Interviewer: The target is tRNA 2-thiouridine synthesizing protein B from Pseudoalteromonas xiamenensis.

Target sequence: MMNTLYIFTSAELKSHQLAMLTENDSVLLTQDASYCVSRFVDLKGDKYLLDSCAQARDVKAPAPFKMVTDEEFVALVLSHKTNITW

Starting nanobody, numbered sequentially: QVQLQESGGGLVQAGDSLRLSCAASGRTSSLSIMGWFRQAPGKEREFVAGINLRSGRTHYADFVKGRFTISRDNVKNTVYLQMNSLKPEDTAVYYCAATEARRIRGGSRFTTYWGQGTQVTVSS

Co-folded model of the target and the binder:
Amino acid sequence: MMNTLYIFTSAELKSHQLAMLTENDSVLLTQDASYCVSRFVDLKGDKYLLDSCAQARDVKAPAPFKMVTDEEFVALVLSHKTNITW
Amino acid sequence: QVQLQESGGGLVQAGDSLRLSCAASGRTSSLSIMGWFRQAPGKEREFVAGINLRSGRTHYADFVKGRFTISRDNVKNTVYLQMNSLKPEDTAVYYCAATEARRIRGGSRFTTYWGQGTQVTVSS
């Protein structure tokens, strides 16, 4: 079971938020954080992009990001020990 | 392959309770998450409640906390949604969903199975 799912909602990213990621964590980009995919590509952890938010913003996910639907978002929440929303 | 069958829907009055059931059959051993979504006429489908079949962790949409409770019976491969204090705005088709996840390079891949839905109608 993965440790923490960090859910980002804003394009205003702080360096300590990025520095906290470990290989046992996951990142989910939602809302305006969708524009920030390039900031996460080389960071640790599994990387996800909420499909509805990406489509609304005409954002294409680079590898290693995986697109997730709203129901898969629920699966991510339930599959992690802890969730933190920024 | 997984099949889901919902039951327990119906017509009730505001303030009443209903209990929905969703029975999973087929190759169910790979399922990790089950839950409920609903769709009212002219609206998008929305999440209601979900449960991790292994850990028992639950998650609820903000609009249903306190009124609905999701539970599981892993022997029967069935999840339940107890709906109390029903309101007319709860009127919708309720869909069961079940999700399996496979760990692959760089994350998880998900497969979601859907039931056919059960109608819940709450009159004032």

Designer: All structures and binding effects here are computed predictions rather than laboratory measurements.

Interviewer: The binder's S108, in CDR3, hydrogen-bonds through its backbone to target Y48. What is the expected effect of S108L?

Designer: It is expected to enhance binding greatly, and becomes the running best. The backbone bond persists, so the contacts don't explain the gain, though leucine offers more nonpolar surface to bury.

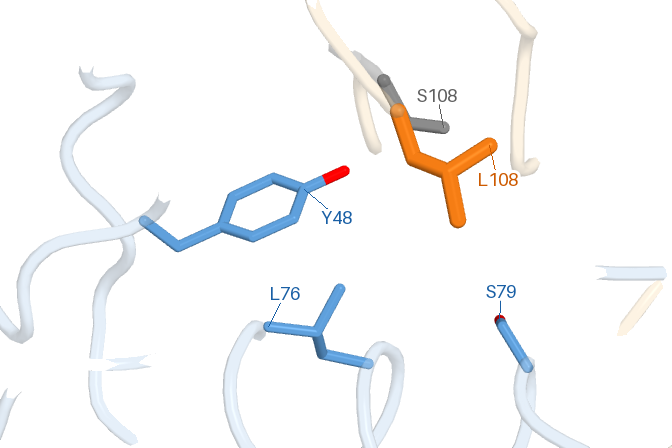
S108L near target Y48, L76 and S79, with the old side chain gray, the new orange and target residues blue. Dashes in these pictures mark polar contacts in a single prediction; a bond that most other predictions lack is treated as absent in the text.

Interviewer: I33 in CDR1 packs against target A75 and L78. In CDR3, I104 rests on target K66, while G107 grazes D46, Y48 and K66. Would I33T, I104V and G107Y strengthen the grip?

Designer: No, the predicted grip is far weaker, and the pose shifts. Y107 meets Y48 and K66, but T33 loses A75 and V104 has no stable contact. Shortening both isoleucines may cost packing, though no substitution is isolated.

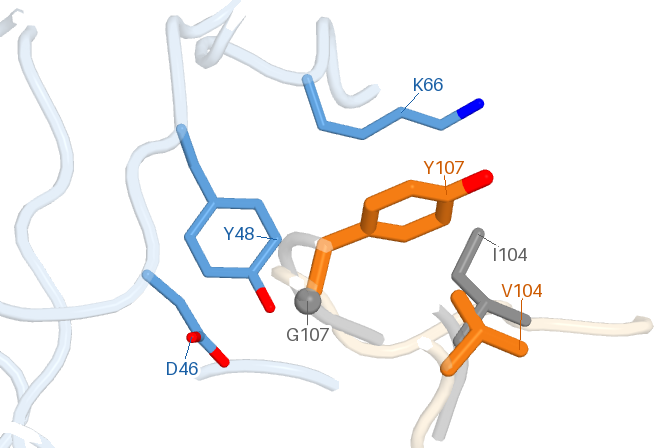
G107Y and I104V near target D46, Y48 and K66.

Interviewer: R103 in CDR3 forms a salt bridge with target D46. Is the R103G variant predicted to bind more strongly?

Designer: No, it appears to bind much more weakly, with no reliable pose. Glycine removes the charge pairing and may loosen the loop.

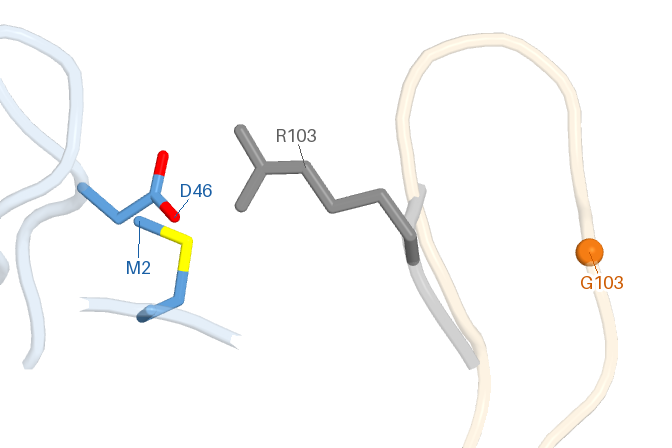
R103G laid onto the earlier pose, near target M2 and D46.

Interviewer: G50 in CDR2 brushes target L78, G107 grazes the target's K66 patch, and L108 bonds to target Y48. Does combining G50S, G107S and L108I improve on the running best?

Designer: No, it's a large predicted step backward, without a dependable pose. Replacing glycines adds bulk and restricts the backbone, but I can't separate those effects from isoleucine's branching.

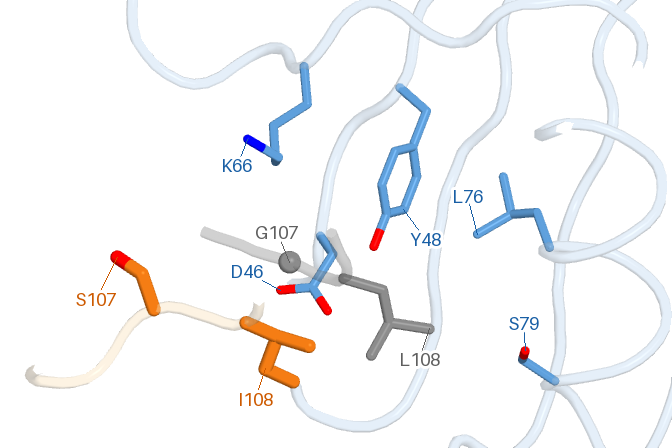
L108I and G107S laid onto the earlier pose, near target Y48, K66 and L76.

Interviewer: R57 in CDR2 hydrogen-bonds to target N83 and the backbone of V77 and H80. Would you expect R57V to help, paired with G50S beside target L78?

Designer: No, the pair is predicted to hinder engagement badly, leaving the pose uncertain. Valine cannot make those side-chain bonds, but G50S recurs here and could be responsible instead.

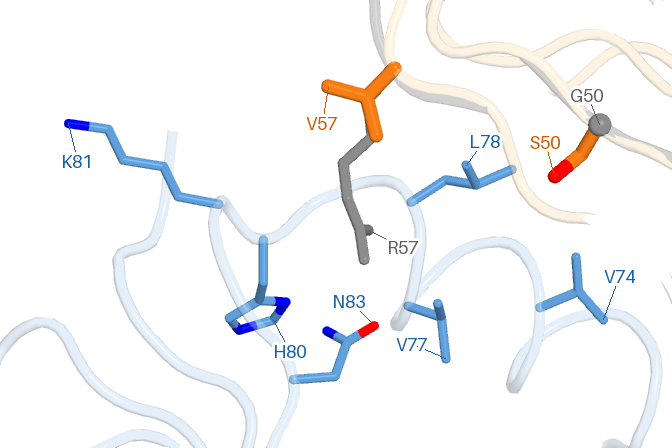
R57V and G50S laid onto the earlier pose, near target V77, L78, H80 and N83.

Interviewer: R57T replaces that same hydrogen-bonding arginine, and G107A adds a methyl where glycine skims the target. Good idea or bad?

Designer: Bad idea; predicted binding drops sharply. T57 only brushes target L78. A107 packs against target Y48 and K66, but binder I104 leaves K66 and binder R109 settles against it, bringing like charges together. Either substitution could contribute.

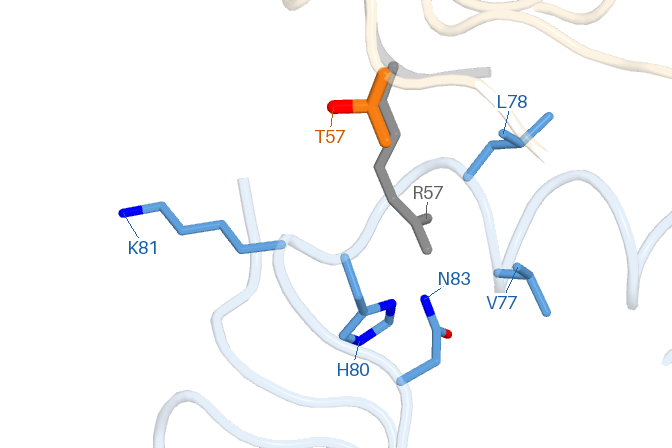
R57T near target V77, L78, H80 and N83.

Interviewer: F110 in CDR3 lies against target E72, A75 and L76. What should F110I do, alongside G107D near target D46 and L108I at the Y48 bond?

Designer: They are expected to diminish binding severely, and no trustworthy pose emerges. Aspartate might repel D46, and isoleucine lacks the ring's broad face, but these remain untested separately.

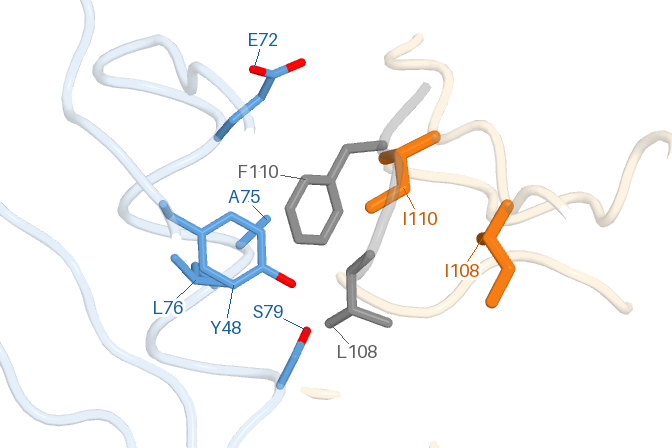
F110I and L108I laid onto the earlier pose, near target Y48, E72, A75 and L76.

Interviewer: Would G50L alone, where glycine just reaches target L78, tighten the grip?

Designer: No, the modelled grip weakens drastically, with no credible pose. Together with the serine variants, this suggests little room for a side chain here.

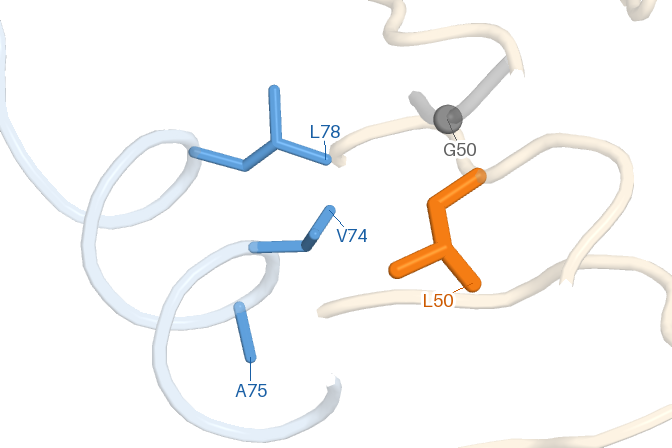
G50L near target V74, A75 and L78.

Interviewer: And G107A alone, at that light contact with target D46, Y48 and K66? Is it predicted to bind more strongly?

Designer: No, it appears to bind far more weakly. Alanine gains packing on Y48 and K66, while binder I104 loses K66. In this background, the methyl may rearrange the loop unfavorably.

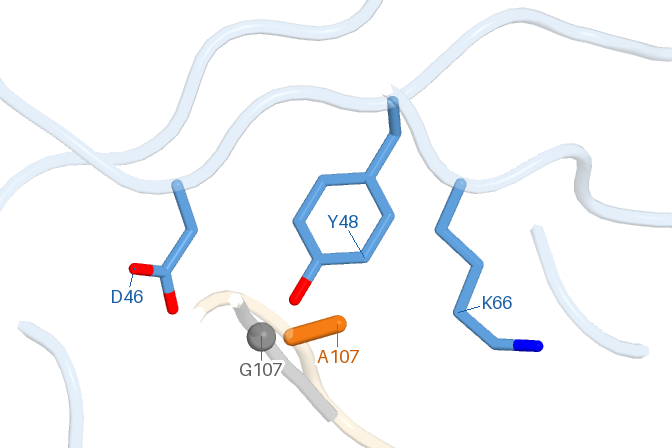
G107A near target D46, Y48 and K66.

Interviewer: R103Y replaces the arginine paired with target D46. Is that an improvement over the running best?

Designer: No, it's a predicted step backward. Tyrosine packs against target M2 and D46 and hydrogen-bonds to D46, while binder I104 loses target K66. A neutral hydrogen bond probably replaces the salt bridge only partly.

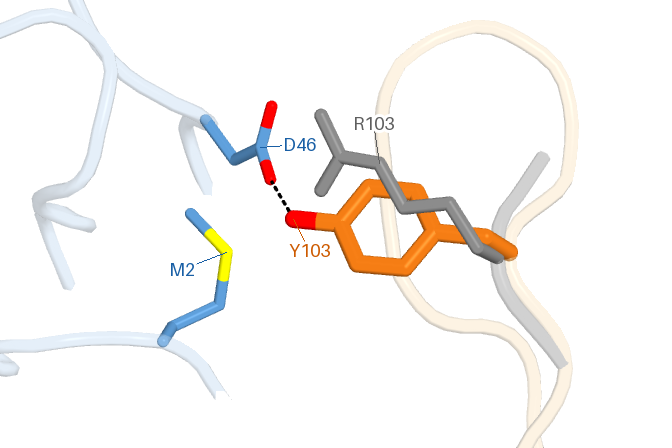
R103Y near target M2 and D46.

Interviewer: I33 covers target A75 and L78, and I51 in CDR2 skims L78. Would you expect I33A with I51G to help?

Designer: No, the prediction is much poorer engagement. Both new residues merely graze L78, and binder H59 loses its packing there. Trimming these side chains likely leaves that hydrophobic patch poorly covered.

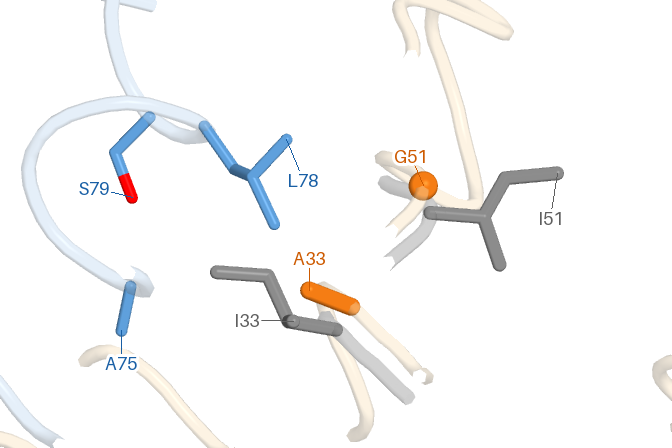
I33A and I51G near target A75, L78 and S79.

Interviewer: S32 in CDR1 has no lasting target contact, S55 in CDR2 brushes target M1, and R57 bonds to target V77, H80 and N83. S32D, S55V and R57I: good idea or bad?

Designer: Good idea; predicted affinity rises, making this the running best. V55 and I57 both pack against M1, while D32 still makes no steady contact. Hydrophobic cover for the methionine may outweigh the lost hydrogen bonds, though no single substitution can take the credit.

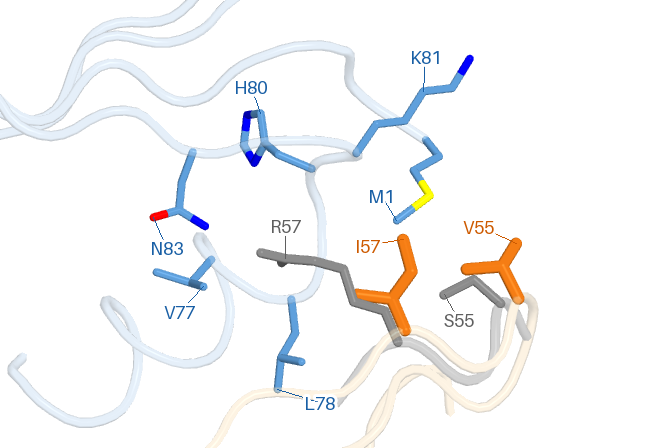
R57I and S55V near target M1, V77, H80 and N83.

Interviewer: A101 in CDR3 lightly touches target S79, as G107 does D46, Y48 and K66. What is the expected effect of A101V with G107A?

Designer: They are expected to enhance binding, and both join the running best. V101 still only grazes S79, while A107 packs against Y48 and K66. Binder R45 regains its salt bridge with target E71, although binder R109 approaches the like-charged K66. Since G107A alone hurt earlier, its effect seems to depend on V101, the previous variant's substitutions, or both.

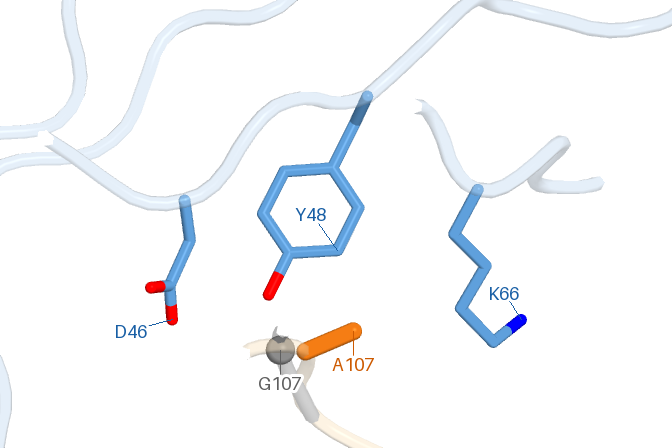
G107A near target D46, Y48 and K66.

Interviewer: N52 in CDR2 hydrogen-bonds to the backbone of target L78, which I51 skims. Would I51K with N52Y strengthen the grip?

Designer: No, the computed grip is far weaker, and the pose is unresolved. Tyrosine may be too large to reproduce that bond, and lysine's charge could disturb the loop.

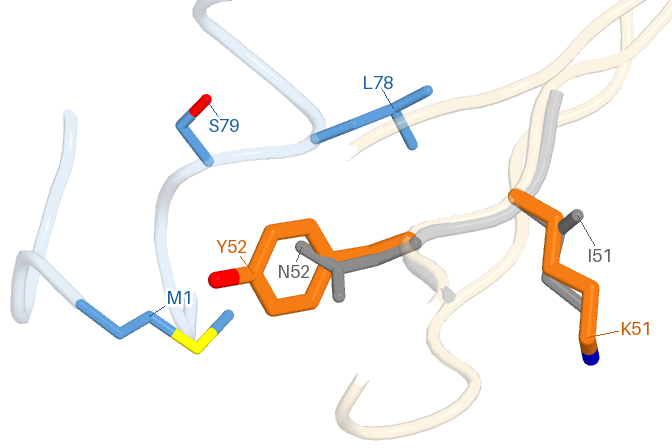
N52Y and I51K near target M1, L78 and S79.

Interviewer: Is N52M alone, replacing that partner of the target's L78 backbone, predicted to bind more strongly?

Designer: No, it appears to bind much more weakly, with no convincing pose. Methionine lacks asparagine's amide donor, which suggests the hydrogen bond matters.

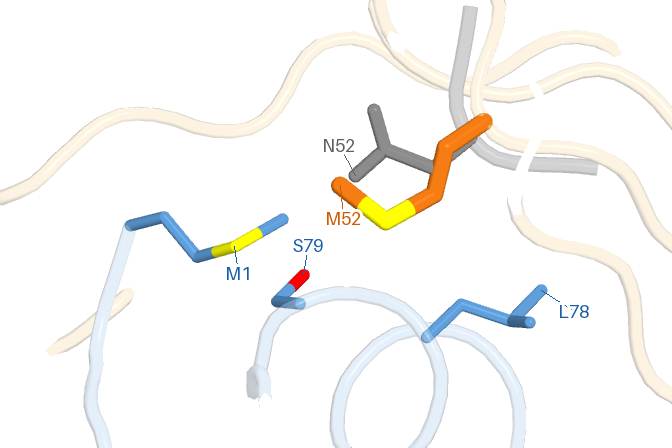
N52M near target M1, L78 and S79.

Interviewer: V101 grazes target S79, R103 pairs with D46, and F110 covers E72, A75 and L76. Does combining V101L, R103S and F110Y improve on the running best?

Designer: No, it's a large predicted step backward, lacking a reliable pose. Losing the salt bridge fits the other variants at 103, though the longer leucine or added hydroxyl at 110 could also interfere.

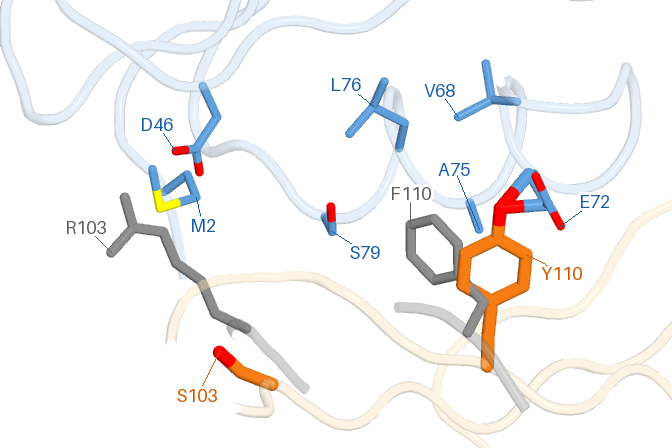
F110Y and R103S near target D46, E72, A75 and L76.

Interviewer: I51 skims target L78, R103 pairs with D46, and L108 now packs against M2 and L76 while bonding to Y48. Would you expect I51P, R103D and L108Y to help?

Designer: No, they are predicted to hinder engagement severely, and no clear pose forms. Aspartate would face another negative charge, proline may distort the backbone, and tyrosine may crowd leucine's niche. Their shares are unknown.

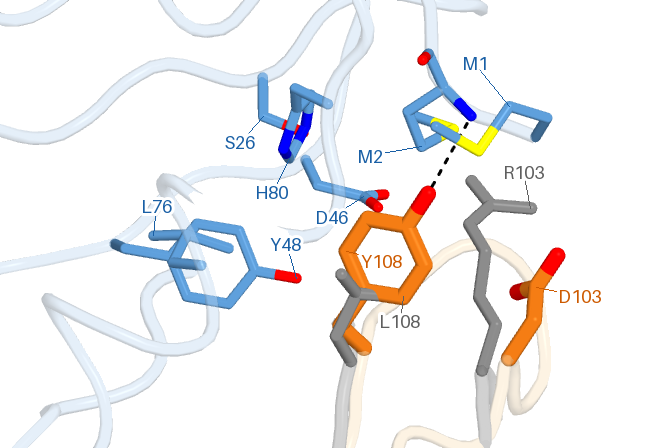
L108Y and R103D near target M2, D46, Y48 and L76.

Interviewer: Which design comes out best overall?

Designer: The one carrying S32D, S55V, R57I, A101V, G107A and S108L. It is predicted to bind far better than the start, with a confidently modelled interface.

Final sequence: QVQLQESGGGLVQAGDSLRLSCAASGRTSSLDIMGWFRQAPGKEREFVAGINLRVGITHYADFVKGRFTISRDNVKNTVYLQMNSLKPEDTAVYYCAATEVRRIRGALRFTTYWGQGTQVTVSS

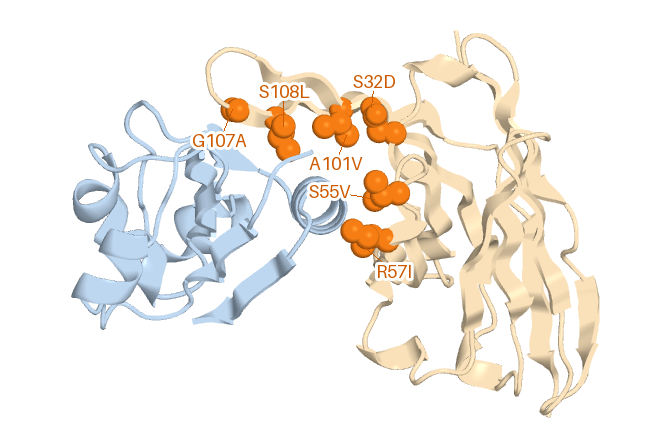
The final complex, target pale blue and binder pale orange, with side chains that differ from the start as orange spheres.

Interviewer: What does this target want from a binder?

Designer: The predictions favor hydrophobic cover along the target's helical stretch from E71 to L78, supplied by binder I33, F47 and F110, with H59 against V77 and L78. Binder F37, R45 and W114 surround target E71, though the framework contacts go untested.

They also favor two polar anchors: arginine at binder 103 for target D46, and asparagine at 52 for the target's L78 backbone. Leucine at 108, beside target M2 and L76, gives the clearest single gain. Branched hydrophobic residues at 55 and 57, near target M1, are favored as part of a combination, and alanine at 107 only in the later background.

The predictions argue against adding a side chain at binder 50, replacing N52, or removing the positive charge at 103. Shrinking I33 and altering F110 also look risky, although those substitutions appear only alongside others.